Designing a minibinder against a Fibrella nucleotidyltransferase domain

A phenylalanine stands out from a helix of our target, a nucleotidyltransferase domain-containing protein from Fibrella, and a 68-residue minibinder is modelled lying across it. Every structure and outcome here is computed, and none is measured.

Target sequence: MEAQLIAPDRLAHIPDHVRHVLAQVKRELVDYYGDRLQKLVLFGSYARGDFHDESDIDLMPVIDGTSKDDLKSEGLFDIMYPHLLQDGIKVSVIPSLAHQYECANTFLLMFIHKDGIEL

Starting binder: MRIAFFPFFEDDDLIVIVVKKDGSLERHRYGPNDFLKAEEVLVKKYGYPESVRRAMKYALEMYELIYN

Computed backbone of the complex, before any changes:
């Protein structure tokens, strides 16, 4: 299934080269998690609009799973690392289990529900 | 290319992969009793206190998601 960005008007403030990286990383995360990827949320400075030249792309894949092993966090470095080398952009991926995401009981999750942009 | 710090958890340990300016990688592992020391150790070894602090902030946020 080919990855697409869902809300293009909410991304209008984001530079074209960053949107290219967002689309590429979404495709990579869809391939990595398969059917367990329920949604992918952009958060942080790019979502709020207060980014600068050295800002990270901050992403939360929301994963249908029951344990921390379903997050597959150990393999995410291989997705993030090439974008630093090739594009000069640090991609930071913080996965969350879907039930934890819906509970929204941490400050991070509360800010993501408020300001995050579903990709 | 800038130095970057990539934190994640493996078997309850904090892993920080450092991507140095020349593209080479260094991998650091901190057990649960050493998480509070990780920032100081990484700043002493590499410098870049703001970049290390940002990476450690993400590590703490991941920890809350994993263990909460």
């Amino acid at each position: 299934m080919e990855a697409q960005l869902i809300a293009p008007d909410r991304l209008a403030h984001i530079p074209d080269h960053v949107r290219h990286v967002l689309a590429q990383v979404k495709r990579e995360l869809v391939d990595y998690y398969g059917d367990r990827l329920q949604k992918l949320v952009l958060f942080g400075s790019y979502a709020r609009g207060d980014f600068h030249d050295e800002s990270d792309i901050d992403l939360m894949p929301v994963i249908d799973g029951t344990s921390k092993d379903d997050l597959k966090s150990e393999g995410l470095f291989d997705i993030m690392y090439p974008h630093l080398l090739q594009d000069g952009i640090k991609v930071s991926v913080i996965p969350s289990l879907a039930h934890q995401y819906e509970c929204a009981n941490t400050f991070l999750l509360m800010f993501i529900h408020k300001d995050g942009i579903e990709l | 290319m800038r130095i970057a710090f990539f934190p994640f958890f493996e078997d309850d340990d904090l892993i920080v992969i450092v991507v140095k300016k020349d593209g080479s990688l260094e991998r650091h592992r901190y057990g649960p009793n050493d998480f509070l020391k990780a920032e100081e150790v990484l700043v002493k070894k590499y410098g870049y206190p703001e970049s290390v602090r940002r990476a450690m902030k993400y590590a703490l946020e991941m920890y809350e998601l994993i263990y909460n």

That phenylalanine, target F77, forms a hydrophobic patch with M80, Y81 and L84, facing the binder's strands. The binder's second helix runs from the target's acidic D56 and D58, past I94, to L108 and L109. Each round edits the template, meaning the best design so far.

Problem 1. True or false: M62V would boost the binder's affinity.

Solution. False; predicted affinity goes down, and the template stays. Both side chains rest against target I94 from the second helix. Valine is shorter and less comfortable in a helix, which may explain the loss.

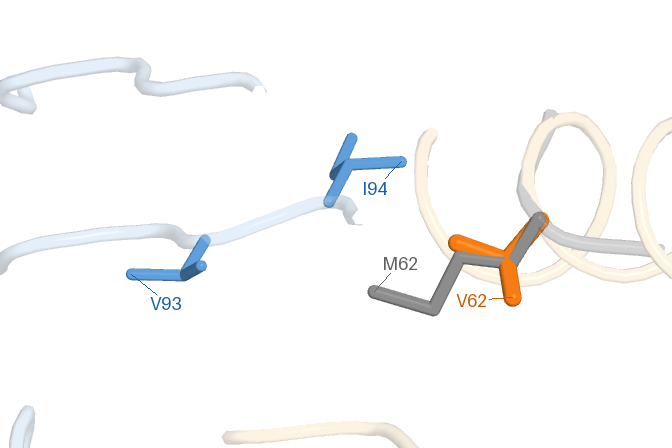
M62V beside target V93 and I94, with the old side chain gray, the new one orange and target residues blue. Dashes in these pictures mark polar contacts in a single prediction; a bond that most other predictions lack is treated as absent in the text.

Problem 2. True or false: F6L, D12A and I66L would cost some binding.

Solution. True, much predicted binding is lost, and the edits are dropped. In the template, F6 reaches from the first strand to target F77, M80, L84 and K90, while D12 and I66 meet target K68. The variant cannot be placed reliably. Losing the aromatic ring is a plausible cause, but it is not isolated.

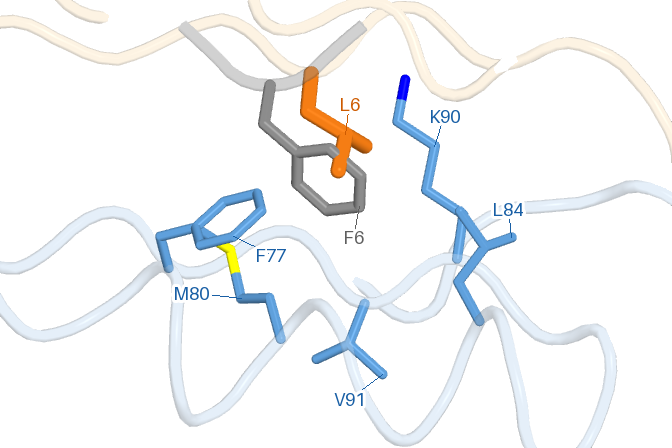
F6L among target F77, M80, L84, K90 and V91.

Problem 3. Evaluate R2E, E10R and L65S against the template.

Solution. The variant probably underperforms in predicted binding and is set aside. R10 gains a salt bridge to target E74, but position 2 trades its bridge to target D56 for a like charge near E54. Serine also gives up L65's contacts with target Q100 and L109. The losses apparently outweigh the gain.

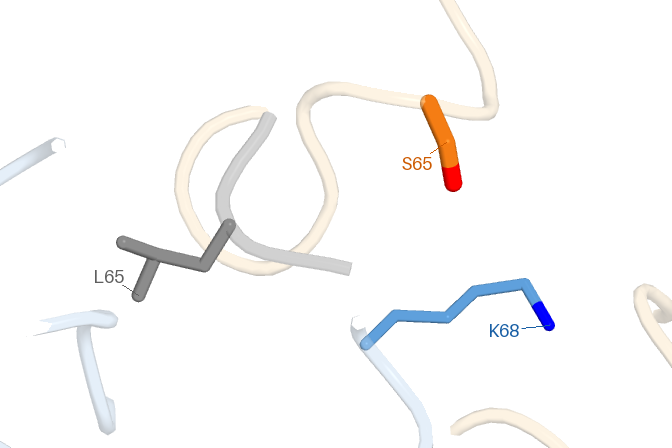
L65S near target K68, with the old binder laid onto the new pose.

Problem 4. Should we expect F5L, M62Q and I66V to boost binding?

Solution. No, expect a decline, so the template stands. Position 5 keeps its backbone hydrogen bond to target K90, Q62 still meets target I94, and V66 still meets target K68. Binder M1 leaves target L85, but the contacts offer no clear explanation.

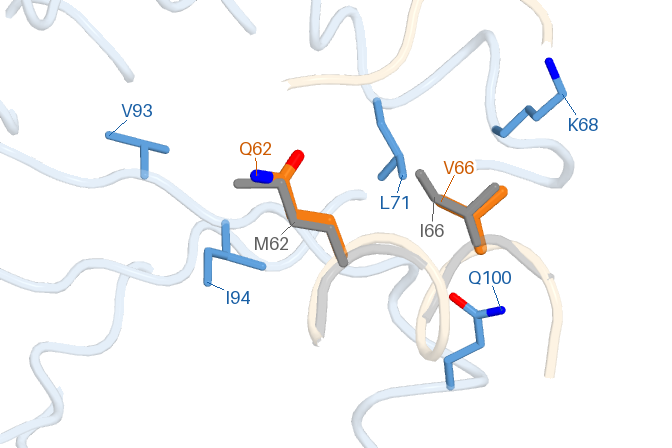
I66V and M62Q with target K68, L71, V93, I94 and Q100.

Problem 5. Would D12K, L65Y and Y67G raise or lower binding relative to the template?

Solution. Lower it sharply, by prediction, so none is kept. Reversing the charge at loop position 12 removes the salt bridge to target K68. Y65 loses leucine's hold on target Q100 and L109, and glycine may loosen the helix end. Any of these could contribute.

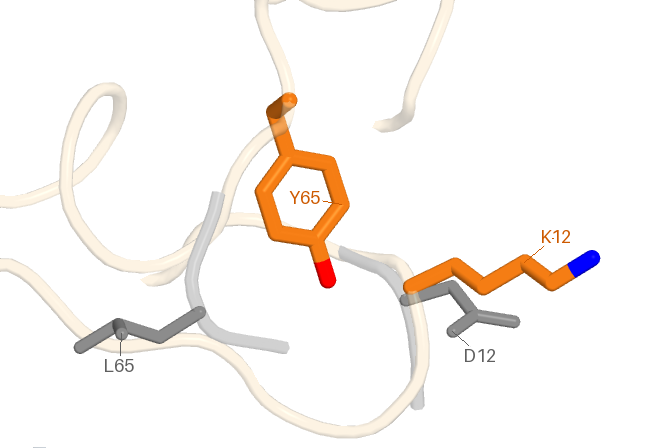
L65Y and D12K, with the old binder laid onto the new pose and no target residue close enough to draw.

Problem 6. True or false: F6L, F8Y and Y67D would boost affinity.

Solution. False; predicted affinity falls steeply, and we keep the template. There, F8 lies against target E74 and Y67 only grazes target K68. The variant has no dependable pose to compare. F6L recurs in a large loss, casting suspicion on it without proving it responsible.

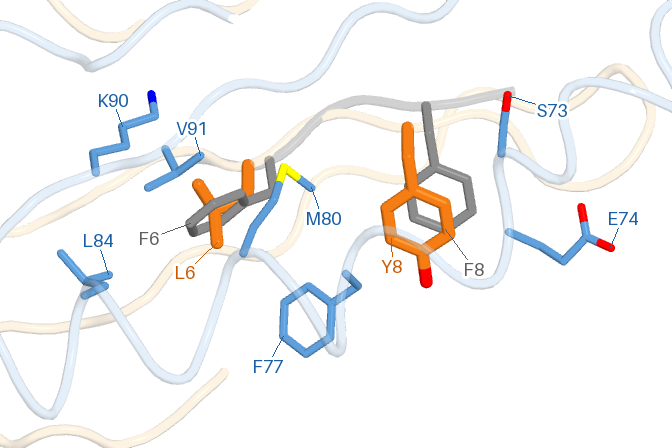
F6L and F8Y with target E74, F77, M80, L84 and K90.

Problem 7. True or false: E10N, E64D and L65N would cost some binding.

Solution. True, modelled binding is lost, and the edits are discarded. N10 replaces a like-charge pairing with a hydrogen bond to target E74, while D64 loses a faint contact with target T106. N65 keeps the backbone bond to target Q100 but no longer covers L109, perhaps the costlier change.

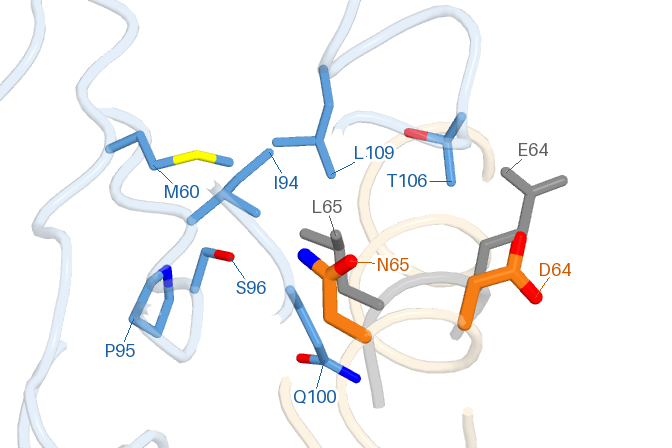
L65N and E64D with target I94, S96, Q100, T106 and L109.

Problem 8. Evaluate how F8K affects the binder.

Solution. It probably matches the template in predicted binding and is not adopted. Phenylalanine on the first strand leans on target E74, whereas lysine hardly reaches it. An opposite charge nearby does not guarantee a salt bridge.

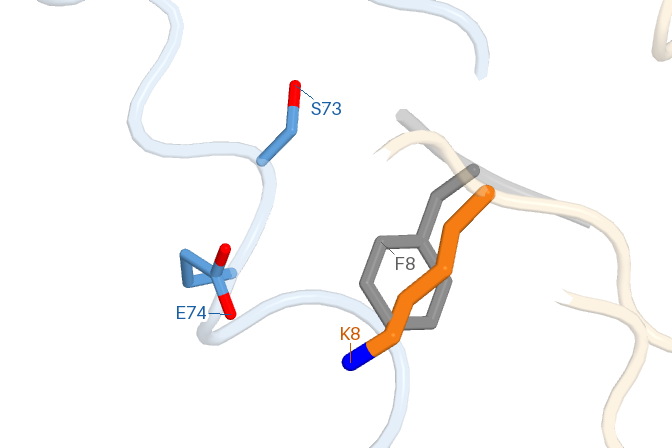
F8K beside target S73 and E74.

Problem 9. Should we expect M1R to boost binding?

Solution. No, expect no change, and the template stays. The terminal methionine touches target L84 and L85, while arginine retains only L85. This end of the interface seems tolerant.

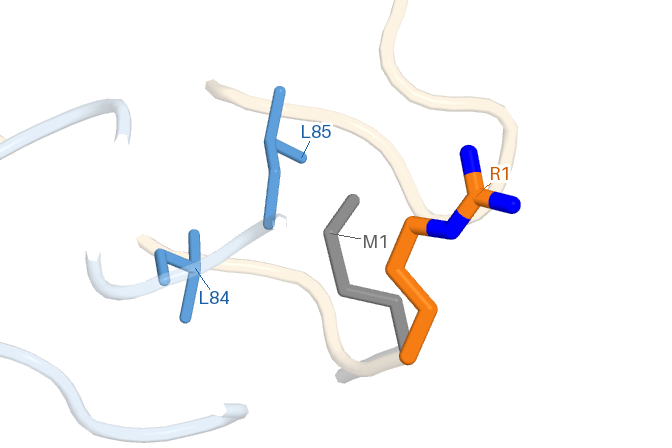
M1R beside target L84 and L85.

Problem 10. Would I15V, Y58K and Y67F raise or lower binding?

Solution. Raise it, the prediction says, and all three edits enter the template. On the second helix, binder Y58 hydrogen-bonds to target D58 and lies against S92 and I94. Lysine instead forms salt bridges with target D56 and D58 and a hydrogen bond with S92. Position 15 makes no lasting contact, and position 67 still only brushes target K68. Matching the acidic pair is the likeliest reason, though Y58K is never tried alone.

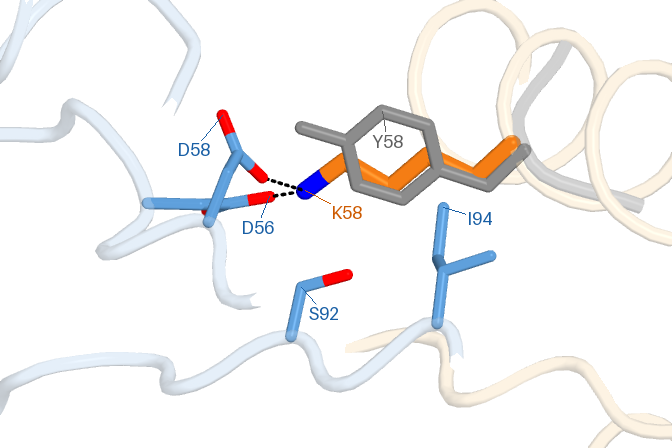
Y58K with target D56, D58, S92 and I94.

Problem 11. True or false: F5L, F6Q and I17T would boost affinity.

Solution. False; computed affinity drops heavily, and the edits are rejected. Binder F6 and I17, on neighbouring strands, both cover target F77 in the template. No trustworthy pose emerges for the variant, but polar replacements presumably suit this oily patch poorly.

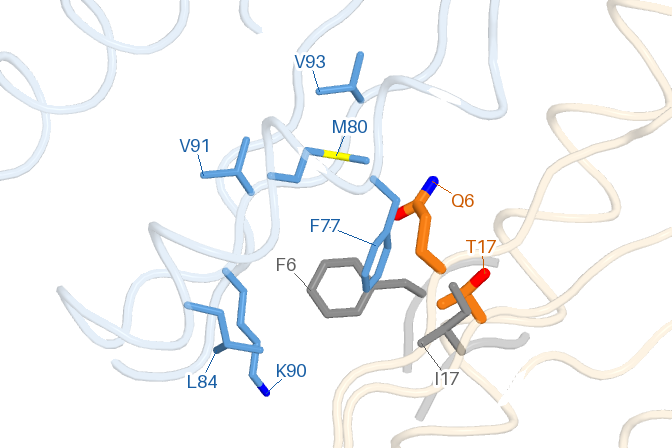
F6Q and I17T with target F77, M80, L84, K90, V91 and V93.

Problem 12. True or false: E61W would cost some binding.

Solution. False; it gains predicted binding and joins the template. Glutamate on the second helix touches only target L108, whereas tryptophan spans F43, I94 and L108. Some contacts shift elsewhere, including a new backbone bond from binder D11 to target K72. This lone edit earns the credit, probably because its broad ring buries more hydrophobic surface.

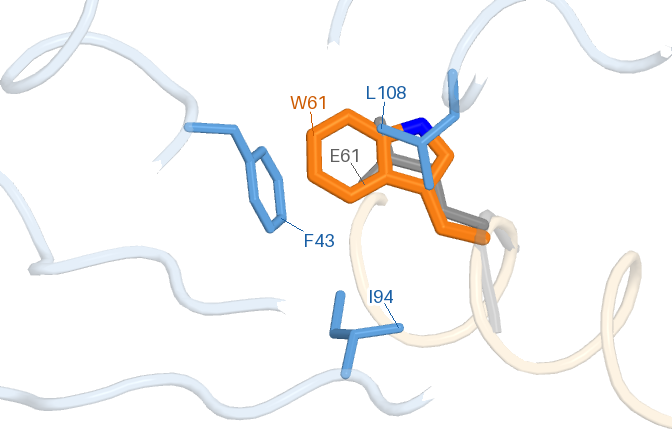
E61W with target F43, I94 and L108.

Problem 13. Evaluate Y48E against the template.

Solution. Predicted binding is probably level, and the edit is left behind. Neither side chain at this loop position holds a contact with the target, which fits the result.

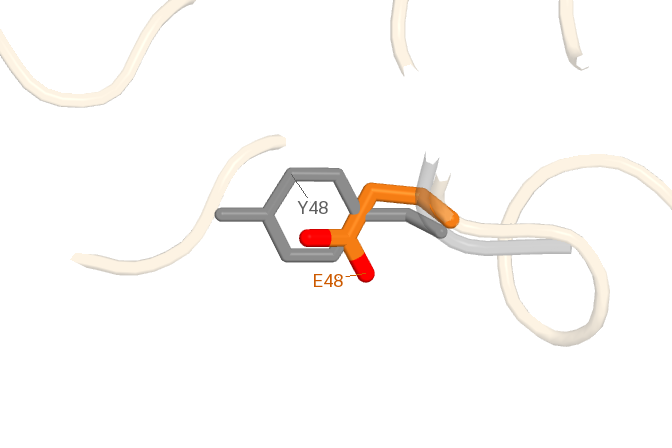
Y48E, with no target residue close enough to draw.

Problem 14. Should we expect L65K to boost binding?

Solution. No, expect a large decline, so leucine stays. Lysine still lies against target S96 and L109 and even hydrogen-bonds to S96, but the backbone bond to target Q100 disappears. Partly burying a charge may be costly. Serine, tyrosine and asparagine here also appear in losing variants, suggesting that both leucine's shape and its nonpolar character matter.

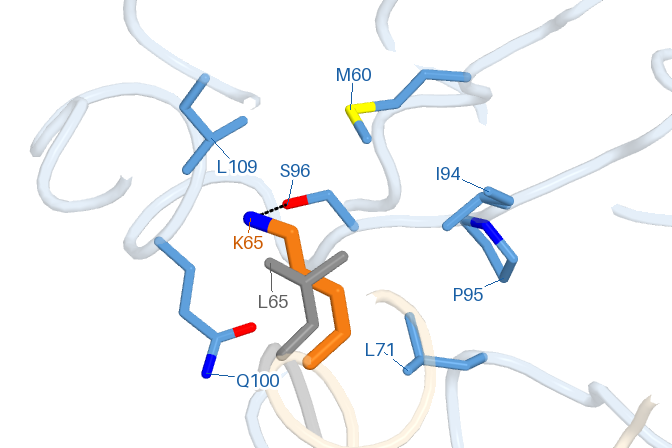
L65K with target M60, L71, I94, S96, Q100 and L109.

Problem 15. Would F6R, I17F and K58W raise or lower binding?

Solution. Lower it greatly, by prediction, and the template holds. Without a credible pose, we can only reason from the old contacts. Arginine would bring charge to the patch around target F77, F17 might crowd it, and tryptophan cannot replace lysine's salt bridges to target D56 and D58.

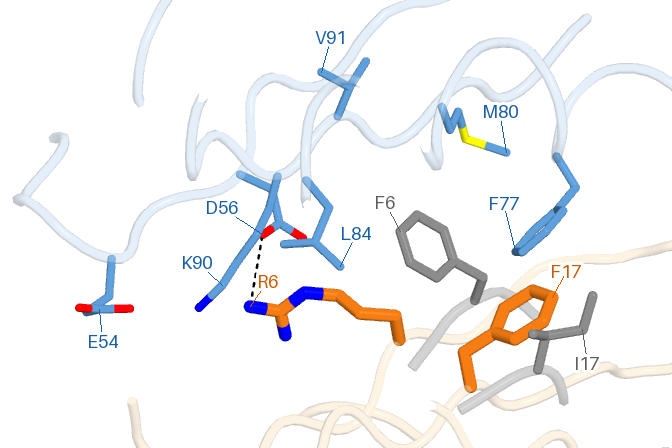
F6R and I17F with target E54, D56, F77, M80, L84 and K90.

Problem 16. True or false: E50R would boost affinity.

Solution. False; predicted affinity stays level, and E50 remains. Neither residue, early in the second helix, steadily engages the target, so the reversed charge seems to find no partner.

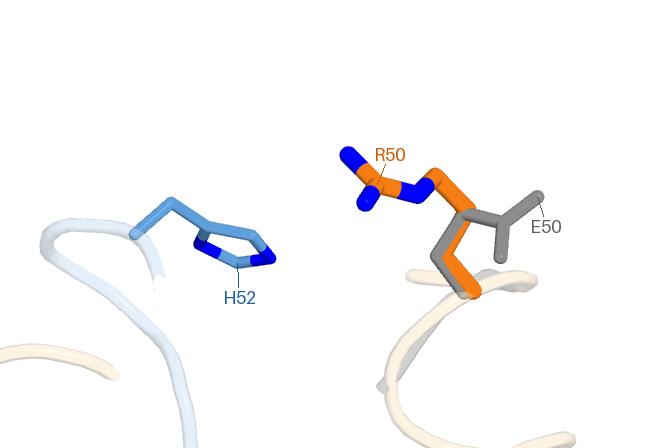
E50R near target H52.

Problem 17. True or false: P49R would cost some binding.

Solution. False; modelled binding is retained, though the edit is not taken up. At the start of the second helix, proline and arginine both lack a lasting target contact.

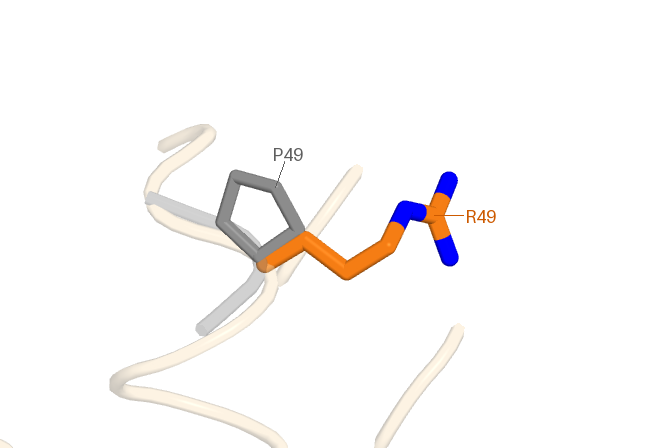
P49R, with no target residue close enough to draw.

The best design is the template from round 12, carrying I15V, Y58K, E61W and Y67F. It is predicted to bind far better than the starting binder, and its interface is modelled with confidence.

Final binder: MRIAFFPFFEDDDLVVIVVKKDGSLERHRYGPNDFLKAEEVLVKKYGYPESVRRAMKKALWMYELIFN

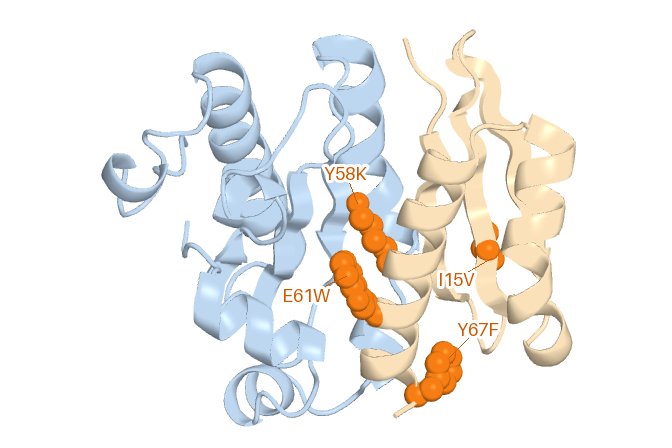
The final complex, with the target pale blue, the binder pale orange and side chains that differ from the start as orange spheres.

What, then, does this target want? The predictions favor hydrophobic strands over target F77, M80, Y81 and L84, supplied by binder F6, I17, V19 and L25, alongside a backbone hydrogen bond from binder position 5 to target K90. Phenylalanine is the safest choice at position 6, since every variant replacing it fares far worse, although always with other edits present.

Along the binder's second helix, the predictions favor lysine at 58 facing target D56 and D58, a large aromatic at 61 over target F43, I94 and L108, methionine rather than valine at 62, and leucine at 65 against target L109. They argue against polar or charged side chains at binder positions 6 and 65, and show little to gain from the charges tried at 1, 8, 48, 49 and 50.